# Mutating an antibody Fv against an FeS cluster biogenesis protein

The target was an FeS cluster biogenesis domain-containing protein from Acetobacteraceae.

Target sequence: MTQPTPFSVSESAANRIASVIAKKQATATPENPAPVAMRVSVEAGGCNGFQYLFTLIPAADIAADDTRIERNGALVVVDPASMDLLAGAELDFADKLMGAHFAVNNPNAASSCGCGTSFSVA

Starting Fv, with heavy and light chains each numbered sequentially: VH: EVQLVESGGGLVQPGGSLRLSCAASGFTLSDYWMHWVRQAPGKGLEWVAYIRLRRGSTSYADSVKGRFTISADTSKNTAYLQMNSLRAEDTAVYYCARGSGPPFFALDYWGQGTLVTVSS VL: DIQMTQSPSSLSASVGDRVTITCRASQSDMFTIAWYQQKPGKAPKLLIYSASNLQSGVPSRFSGSRSGTDFTLTISSLQPEDFATYYCQQVDQFELISTFGQGTKVEIK

This is the structural model for those sequences.
């Protein structure tokens, strides 16, 4: 039985990631290779106990056991430990009152900040 | 209560060095991003550097790259700013501040500041 | 590199006035804004994070709003203790660079 991808990327997030990576690739040198993907990770920290981190990474930093999501030319990767906390979540790009930024809609969160950057679990 | 206390400021000649300390209490440094922000007399705020303690990553303003080094000692719950090759334009009050991390780096607690004067 | 455009640089107003301060976000692909108050001789104090979220302990007369790349701090009814300089701060989510506006000095008539 196939299950849906446990972590998803919205079209708006994918388009924004592709745009940012394309700009970075225009300035790359062999000494400073451009990123090819965005890593979404969960770390301990912040006022709610966990926080999301969004990191642009080069190809060499993609691990074999990362979960990979490709959409509209954007590559997003999530490490196995972070996937335990991100199952069923969606990476989105909000261009609203709080600004233009990445955020995570996470059904696993018991509480979260209004900006989508930190959360707690039950 | 969360507190940040800067120390190590003083008078130094151009080309000299100083090490600033930011002693933190009421929270664990490794749970946060620590910043230095400076303010020249009568001027606005200028971000200087941060350290992301969980990964040890750092970033610097272009005006200080290669001359300043931010670091931390989690066992002492203290952040540091090593300032080398000081110039007259580095004269400022230096604040340390605590941030929750990206995307906002909202600096919710600040120290009182420590004055660095670079003058011959 | 990228600078915040903050306006006005100074203003004078009376107690009870509505005051607005504007900060234009940089040309970055993504941005958000925080607002700080600094009284003479004191460290800055966070007022607003994520453009519109009021920090705990900040009076409700302070609010933040956005229109496009313009962010506004509003003091709905100016009080004597609001005499201060106000700064906006932009942060880029990937470059992780923080940039402050040049400040707005609010003087009470």
């Amino acid at each position: 039985m196939t299950q849906p991808t446990p972590f998803s990327v919205s079209e708006s997030a994918a388009n924004r990631i592709a745009s940012v990576i394309a700009k970075k690739q225009a300035t790359a040198t062999p000494e400073n290779p451009a990123p090819v993907a965005m890593r979404v990770s969960v770390e301990a920290g912040g006022c709610n106990g966990f926080q999301y981190l969004f990191t642009l990474i080069p190809a060499a930093d993609i691990a074999a056991d990362d979960t990979r999501i490709e959409r509209n030319g954007a590559l997003v990767v999530v490490d196995p430990a972070s996937m335990d906390l991100l199952a069923g979540a969606e990476l989105d790009f909000a261009d609203k009152l709080m600004g233009a930024h990445f955020a995570v809609n996470n059904p696993n969160a018991a509480s979260s900040c209004g900006c989508g950057t930190s959360f707690s679990v039950a | 209560e969360v507190q940040l206390v800067e120390s190590g400021g003083g008078l130094v000649q151009p080309g000299g060095s100083l090490r600033l300390s930011c002693a933190a209490s009421g929270f664990t440094l490794s749970d946060y991003w620590m910043h230095w922000v400076r303010q020249a007399p009568g001027k606005g705020l200028e971000w200087v550097a941060y350290i992301r303690l969980r990964r040890g990553s750092t970033s610097y303003a272009d005006s200080v790259k290669g001359r300043f080094t931010i670091s931390a000692d989690t066992s002492k719950n203290t952040a540091y700013l090593q300032m080398n090759s000081l110039r007259a334009e580095d004269t400022a009050v230096y604040y340390c501040a605590r941030g929750s991390g990206p995307p906002f780096f909202a600096l919710d607690y600040w120290g009182q500041g420590t004055l660095v004067t670079v003058s011959s | 590199d990228i600078q915040m455009t903050q306006s006005p640089s100074s203003l004078s107003a009376s107690v009870g006035d509505r005051v607005t301060i504007t900060c234009r976000a940089s040309q970055s692909d993504m941005f958000t804004i925080a607002w700080y108050q600094q009284k003479p001789g004191k460290a800055p104090k966070l007022l607003i994070y994520s453009a519109s979220n009021l920090q705990s302990g900040v009076p409700s007369r302070f609010s933040g709003s956005r229109s496009g790349t313009d962010f506004t701090l509003t003091i709905s009814s100016l009080q004597p203790e609001d005499f201060a300089t106000y700064y906006c701060q932009q942060v880029d989510q990937f470059e992780l660079i923080s940039t402050f506006g040049q400040g707005t000095k609010v003087e009470i008539k």

All structures and mutation effects were inferred from computational predictions, and none was measured.

## Trial 1: heavy P103D, light F31L and S50Y

The variant's predicted grip on the target loosened. Heavy P103 had rested on target T117, light F31 on target A100, and light S50 on target M98. The variant could not be placed reliably, so no new contacts explained the loss, and the starting Fv remained the working design.

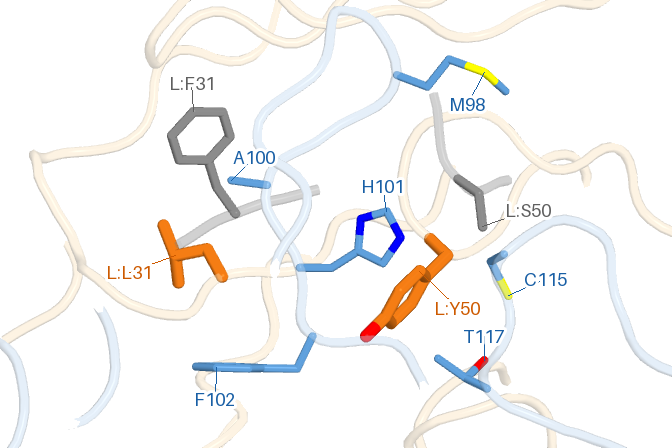
Light S50Y and F31L near target M98, A100 and H101, with old side chains gray, new ones orange and target residues blue. In every panel, a dashed line is a polar contact in that particular model; the text goes by what most predictions agree on, which may be fewer bonds.

## Trial 2: heavy R54K and P103D, light S50Y

Predicted binding was greatly diminished by this combination. Heavy R54 had hydrogen-bonded to the backbone of target A44. Lysine kept the charge with fewer hydrogen-bond donors, but without a dependable pose its share of the loss was unknown.

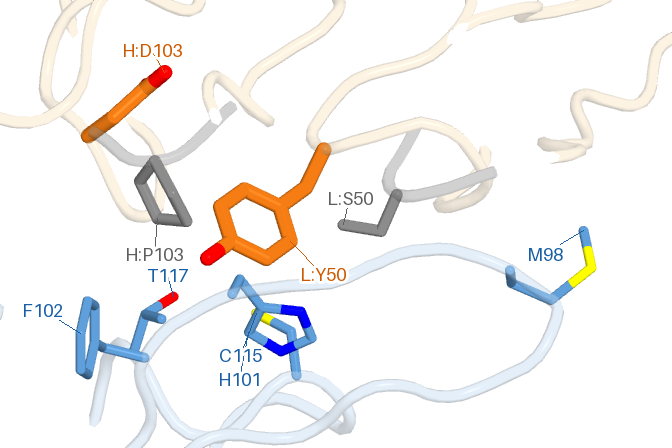
Light S50Y and heavy P103D near target M98, C115 and T117.

## Trial 3: heavy R54K and P103D, light F31L

These mutations appeared highly detrimental to modelled binding. The original residues had touched target A44, T117 and A100, respectively, and their replacements had no clear placement. Heavy P103D was common to all the losses so far but had not been tested alone.

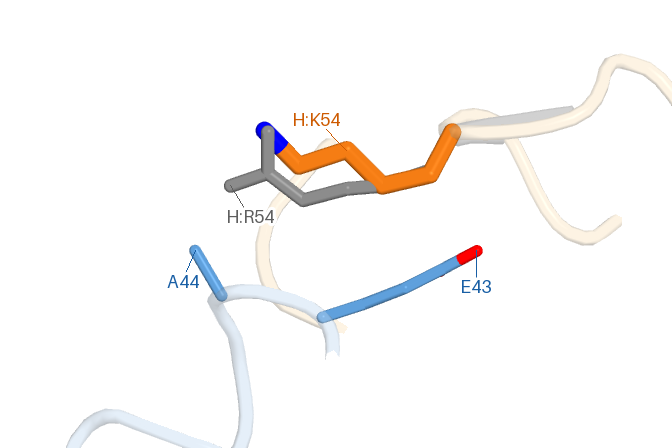
Heavy R54K, overlaid on the earlier design's pose, beside target E43 and A44.

## Trial 4: heavy R54Y and F104M, light Q93N

The computed grip loosened sharply, leaving the pose uncertain. Heavy F104 had lain against target H101, C115 and T117, while light Q93 had hydrogen-bonded to the backbone of target F102. The shorter asparagine may have fallen short of that backbone, though either heavy mutation could also have contributed.

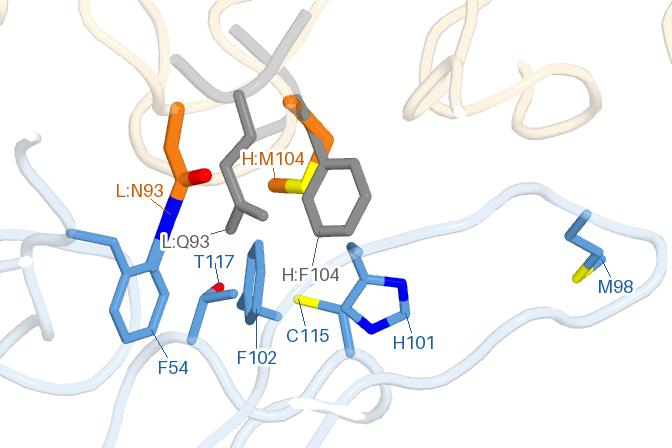
Heavy F104M and light Q93N with target F54, H101, F102 and C115.

## Trial 5: heavy R54K, light T32I and S50Y

Predicted binding was enhanced, and this variant became the working design. Light I32 traded threonine's hydrogen bond to the target M98 backbone for packing against target H101. Light Y50 kept the contact with target M98, reached target H101 and C115, and hydrogen-bonded to that histidine.

Heavy K54 still touched target A44 but lost the hydrogen bond. Heavy F104 left target H101, and light E95 lost its salt bridge to target K24. The added light-chain packing plausibly outweighed these losses.

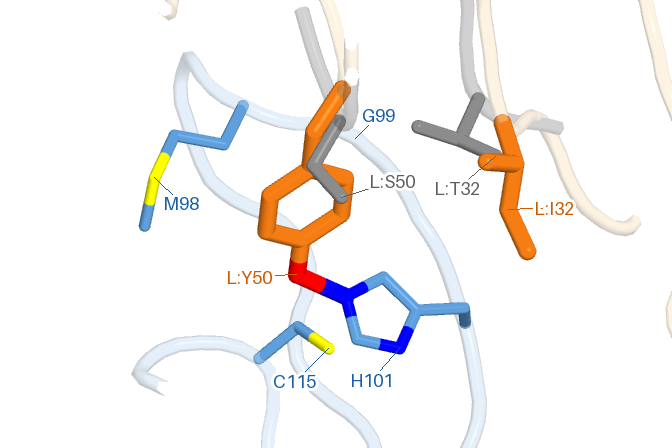
Light S50Y and T32I with target M98, H101 and C115.

## Trial 6: light D29E and L96W

The pair appeared detrimental to predicted binding. Light E29 preserved the salt bridge to target K23 but lost aspartate's packing on target V20 and the backbone hydrogen bond to target R16, suggesting that length mattered as well as charge. Light W96 only grazed target F54, as leucine had grazed target L53. New contacts from light M30 and E95 did not compensate.

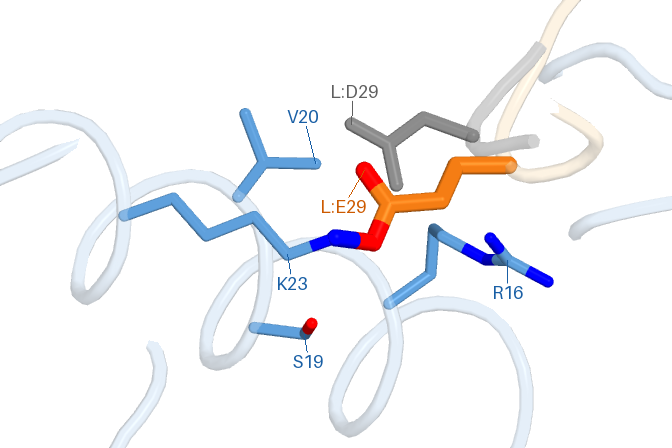
Light D29E beside target R16, V20 and K23.

## Trial 7: heavy S100K and P102R, light L96N

The modelled grip loosened. Heavy P102 had packed against target Q51, whereas arginine merely brushed target C113, C115 and T117. Neither heavy K100 nor light N96 found a lasting partner. Removing proline may have cost both packing and loop rigidity.

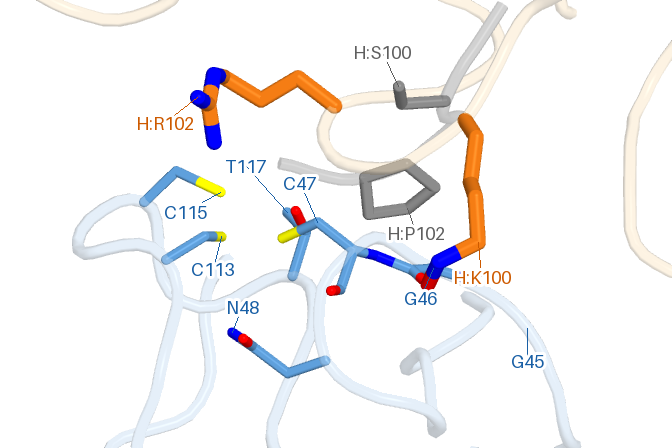
Heavy P102R and S100K with target C47, C113, C115 and T117.

## Trial 8: heavy P103H, light A51V and Q93F

Computed binding was greatly diminished, and no trustworthy pose emerged. Heavy P103 had touched target C115, and light A51 target M98, so bulkier replacements may have crowded those sites. Phenylalanine also lacked the amide with which light Q93 could bond to the target F102 backbone.

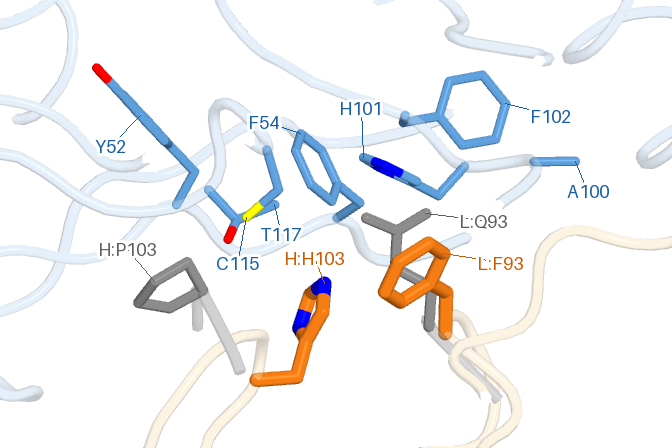
Heavy P103H and light Q93F, overlaid on the earlier design's pose, near target F54, F102 and C115.

## Trial 9: heavy S100H, light D29F

These changes appeared unfavorable to predicted binding. Light F29 retained the backbone hydrogen bond to target R16 and packed against target R16 and V20, but the salt bridge to target K23 disappeared. Heavy position 100 made no stable contact before or after, so the lost charge was the likelier cause.

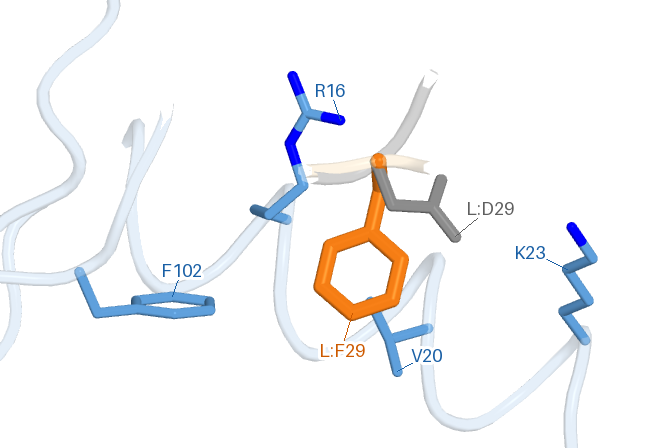
Light D29F beside target R16, V20 and K23.

## Trial 10: light D29E, F31D and L96F

The predicted grip loosened greatly. Light D29E had already featured in a loss, and light F31D put a charge where a nonpolar ring had met target A100. Burying that carboxylate could have been costly, but the pose was too uncertain to confirm it.

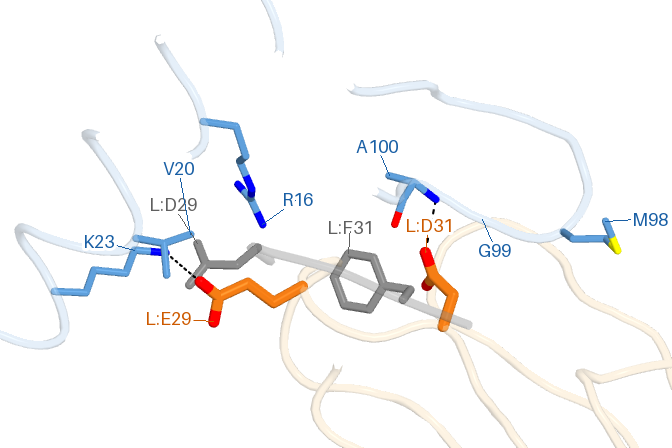
Light D29E and F31D with target R16, K23 and A100.

## Trial 11: heavy P103M, light D29G

Modelled binding was diminished, and the pose shifted. Light G29 lost the salt bridge to target K23 and only skimmed target R16 and A100. Heavy M103 exchanged proline's packing on target C115 for a backbone hydrogen bond to target Q51. The heavy chain gained contacts at target E43 and G46, but light I32 and Y50 both came away from target H101, apparently a poor trade.

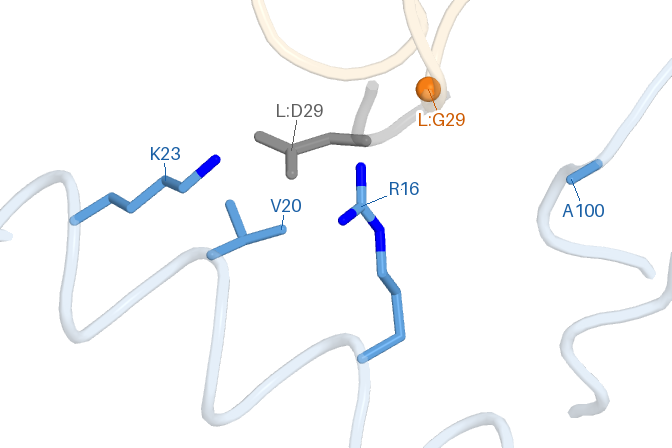
Light D29G near target R16, K23 and A100.

## Trial 12: light S28Y, D29S and I32M

This set appeared detrimental to computed binding. It enlarged the marginal light S28, removed the charge paired with target K23, and replaced the branched side chain on target H101 with a flexible one. No reliable pose was available to separate these effects.

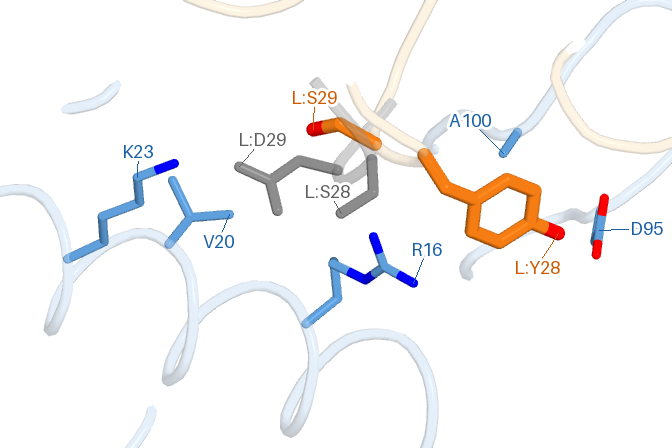
Light D29S and S28Y near target R16, V20 and K23.

## Trial 13: heavy R52Y and P103D, light F31L

The predicted grip tightened, and all three mutations entered the working design. Heavy D103 gave up proline's packing on target C115 for a backbone hydrogen bond to target T117 and a hydrogen bond to target S118, whose hydroxyl suited a carboxylate. Heavy Y52 replaced a salt bridge to target E43 with a hydrogen bond. Light L31 kept both the packing and the backbone pairing with target A100. Elsewhere, heavy R55 gained a hydrogen bond to target S41, and light Y50 lost its bond to target H101.

Heavy P103D and light F31L had appeared together in two losing variants, so their value probably depended on neighbors at the interface, such as heavy Y52 or light I32.

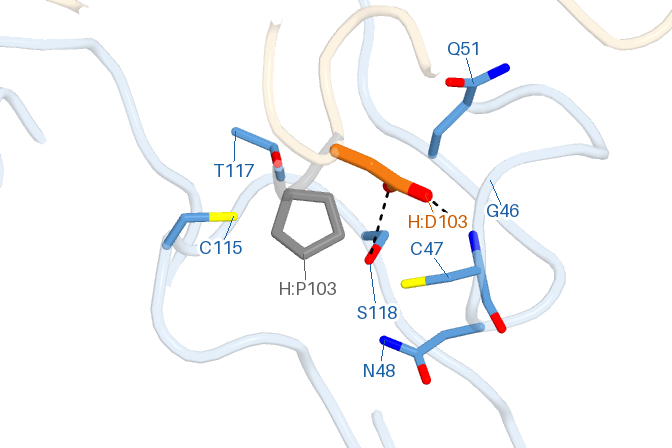
Heavy P103D with target C47, C115, T117 and S118.

## Trial 14: heavy D103N, light L31V and Y50V

Predicted binding was greatly diminished, with no settled pose. Heavy N103 removed the charge beside target S118, while the valines shortened side chains that had reached target A100, H101 and C115. Lost charge or lost reach could have been responsible.

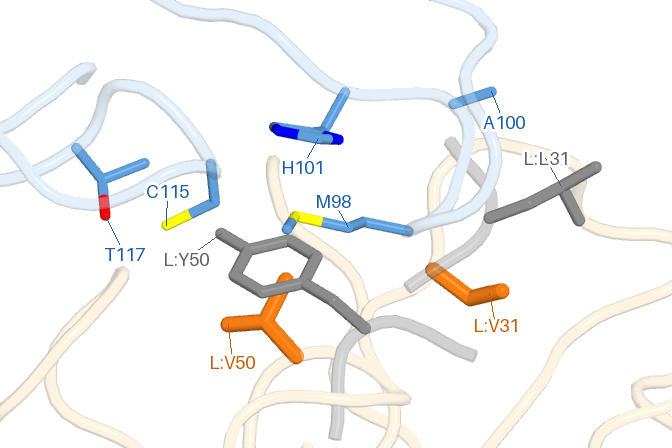
Light Y50V and L31V near target A100, H101 and C115.

## Trial 15: heavy F104H, light Y50L

The pair appeared beneficial to modelled binding and was carried into the working design. Light L50 held on to target C115 but lost tyrosine's contact with target H101. Heavy H104 only grazed target C47, against which phenylalanine had packed.

These local losses did not explain the gain, which may have come from nearby adjustments. Heavy Y52, P102 and F105 gained packing on target E43, Q51 and T117, respectively, although heavy R55 lost its hydrogen bond to target S41.

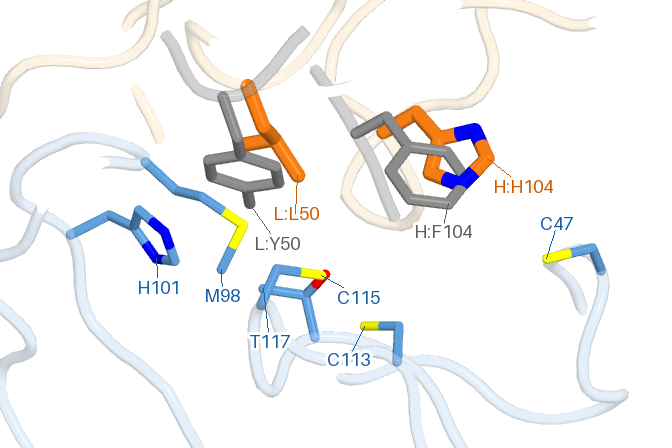
Light Y50L and heavy F104H with target C47, H101 and C115.

## Trial 16: heavy D103P, light L31F and V91Q

The computed grip loosened. Heavy D103 had hydrogen-bonded to target C47, T117 and S118, whereas proline only packed against target C47 and S118. Light F31 made the same contacts as leucine, and light position 91 still had no steady partner. Proline's lack of both a carboxylate and a backbone NH was the most plausible cause.

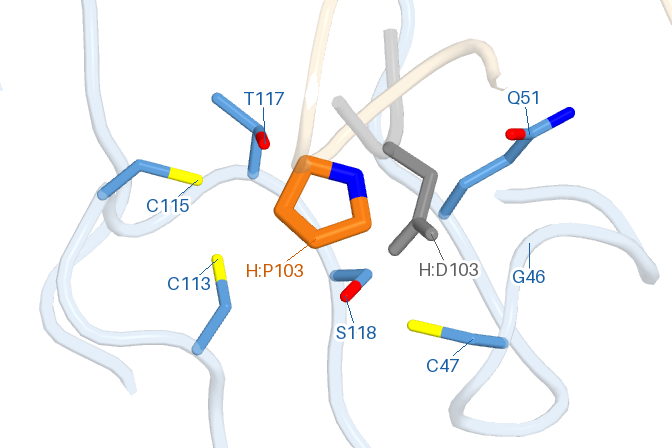
Heavy D103P with target G46, C47, T117 and S118.

## Trial 17: heavy Y52D and R55K, light N53G

Predicted binding was greatly diminished, and the variant had no dependable placement. Heavy Y52 and R55 had both engaged target E43, while light N53 had hardly reached target M98. Aspartate may have repelled the target glutamate, and lysine may have reproduced arginine's salt bridge poorly.

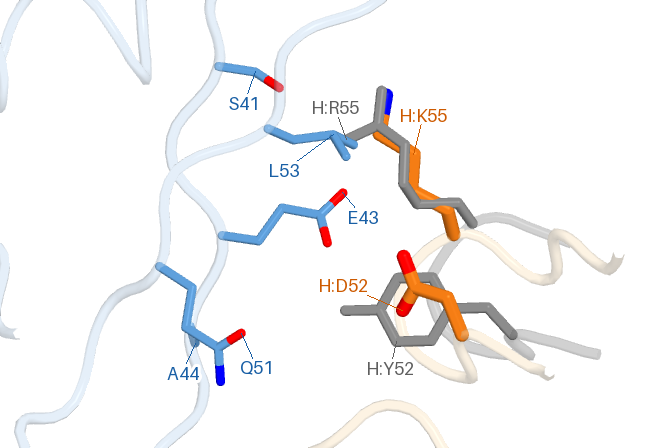
Heavy R55K and Y52D near target S41, E43 and L53.

## The final design

The working design from trial 15 was the best overall, with a confidently modelled interface and far better predicted binding than the start. It carried heavy R52Y, R54K, P103D and F104H, and light F31L, T32I and S50L.

Final sequence: VH: EVQLVESGGGLVQPGGSLRLSCAASGFTLSDYWMHWVRQAPGKGLEWVAYIYLKRGSTSYADSVKGRFTISADTSKNTAYLQMNSLRAEDTAVYYCARGSGPDHFALDYWGQGTLVTVSS VL: DIQMTQSPSSLSASVGDRVTITCRASQSDMLIIAWYQQKPGKAPKLLIYLASNLQSGVPSRFSGSRSGTDFTLTISSLQPEDFATYYCQQVDQFELISTFGQGTKVEIK

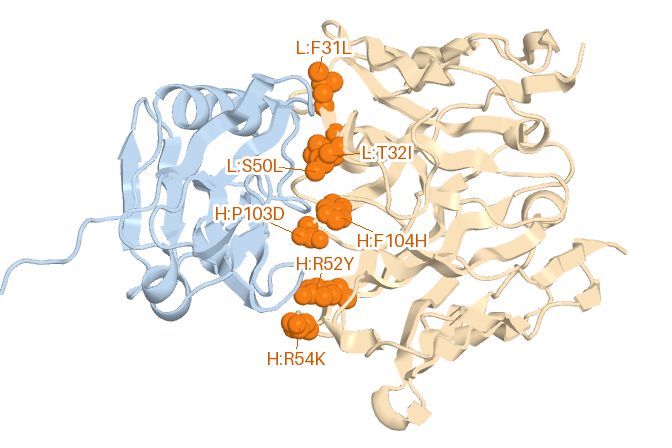
The final complex, with the target pale blue, the binder pale orange and side chains that differ from the start as orange spheres.

## What this target wants from a binder

Because mutations were always grouped, the preferences at single positions remained inferences. On the heavy chain, the predictions favored Y52 and R55 as hydrogen-bonding and positive partners for target E43, with K54 at the target A44 backbone. They also favored a compact heavy P102 against target Q51, Y52 and L53 and, in the final setting, a polar heavy D103 linking target C47, T117 and S118.

On the light chain, they favored the short acid D29 beside target K23, and aliphatic L31, I32 and L50 against target A100, H101 and C115, respectively. Light Q93 supplied an amide for the target F102 backbone. Light F94 covered a hydrophobic patch including target M38, F54 and F102, and light framework R66 formed a salt bridge with target D95, though neither binder residue was varied.

The predictions disfavored every combination that replaced light D29, light Q93 or heavy P102, or put an acid at heavy 52 or light 31. Changes at heavy 100 and light 91 or 96 brought no firm contact. Several mutations from losing groups were later favored with different partners, so one losing combination was weak grounds for ruling a residue out.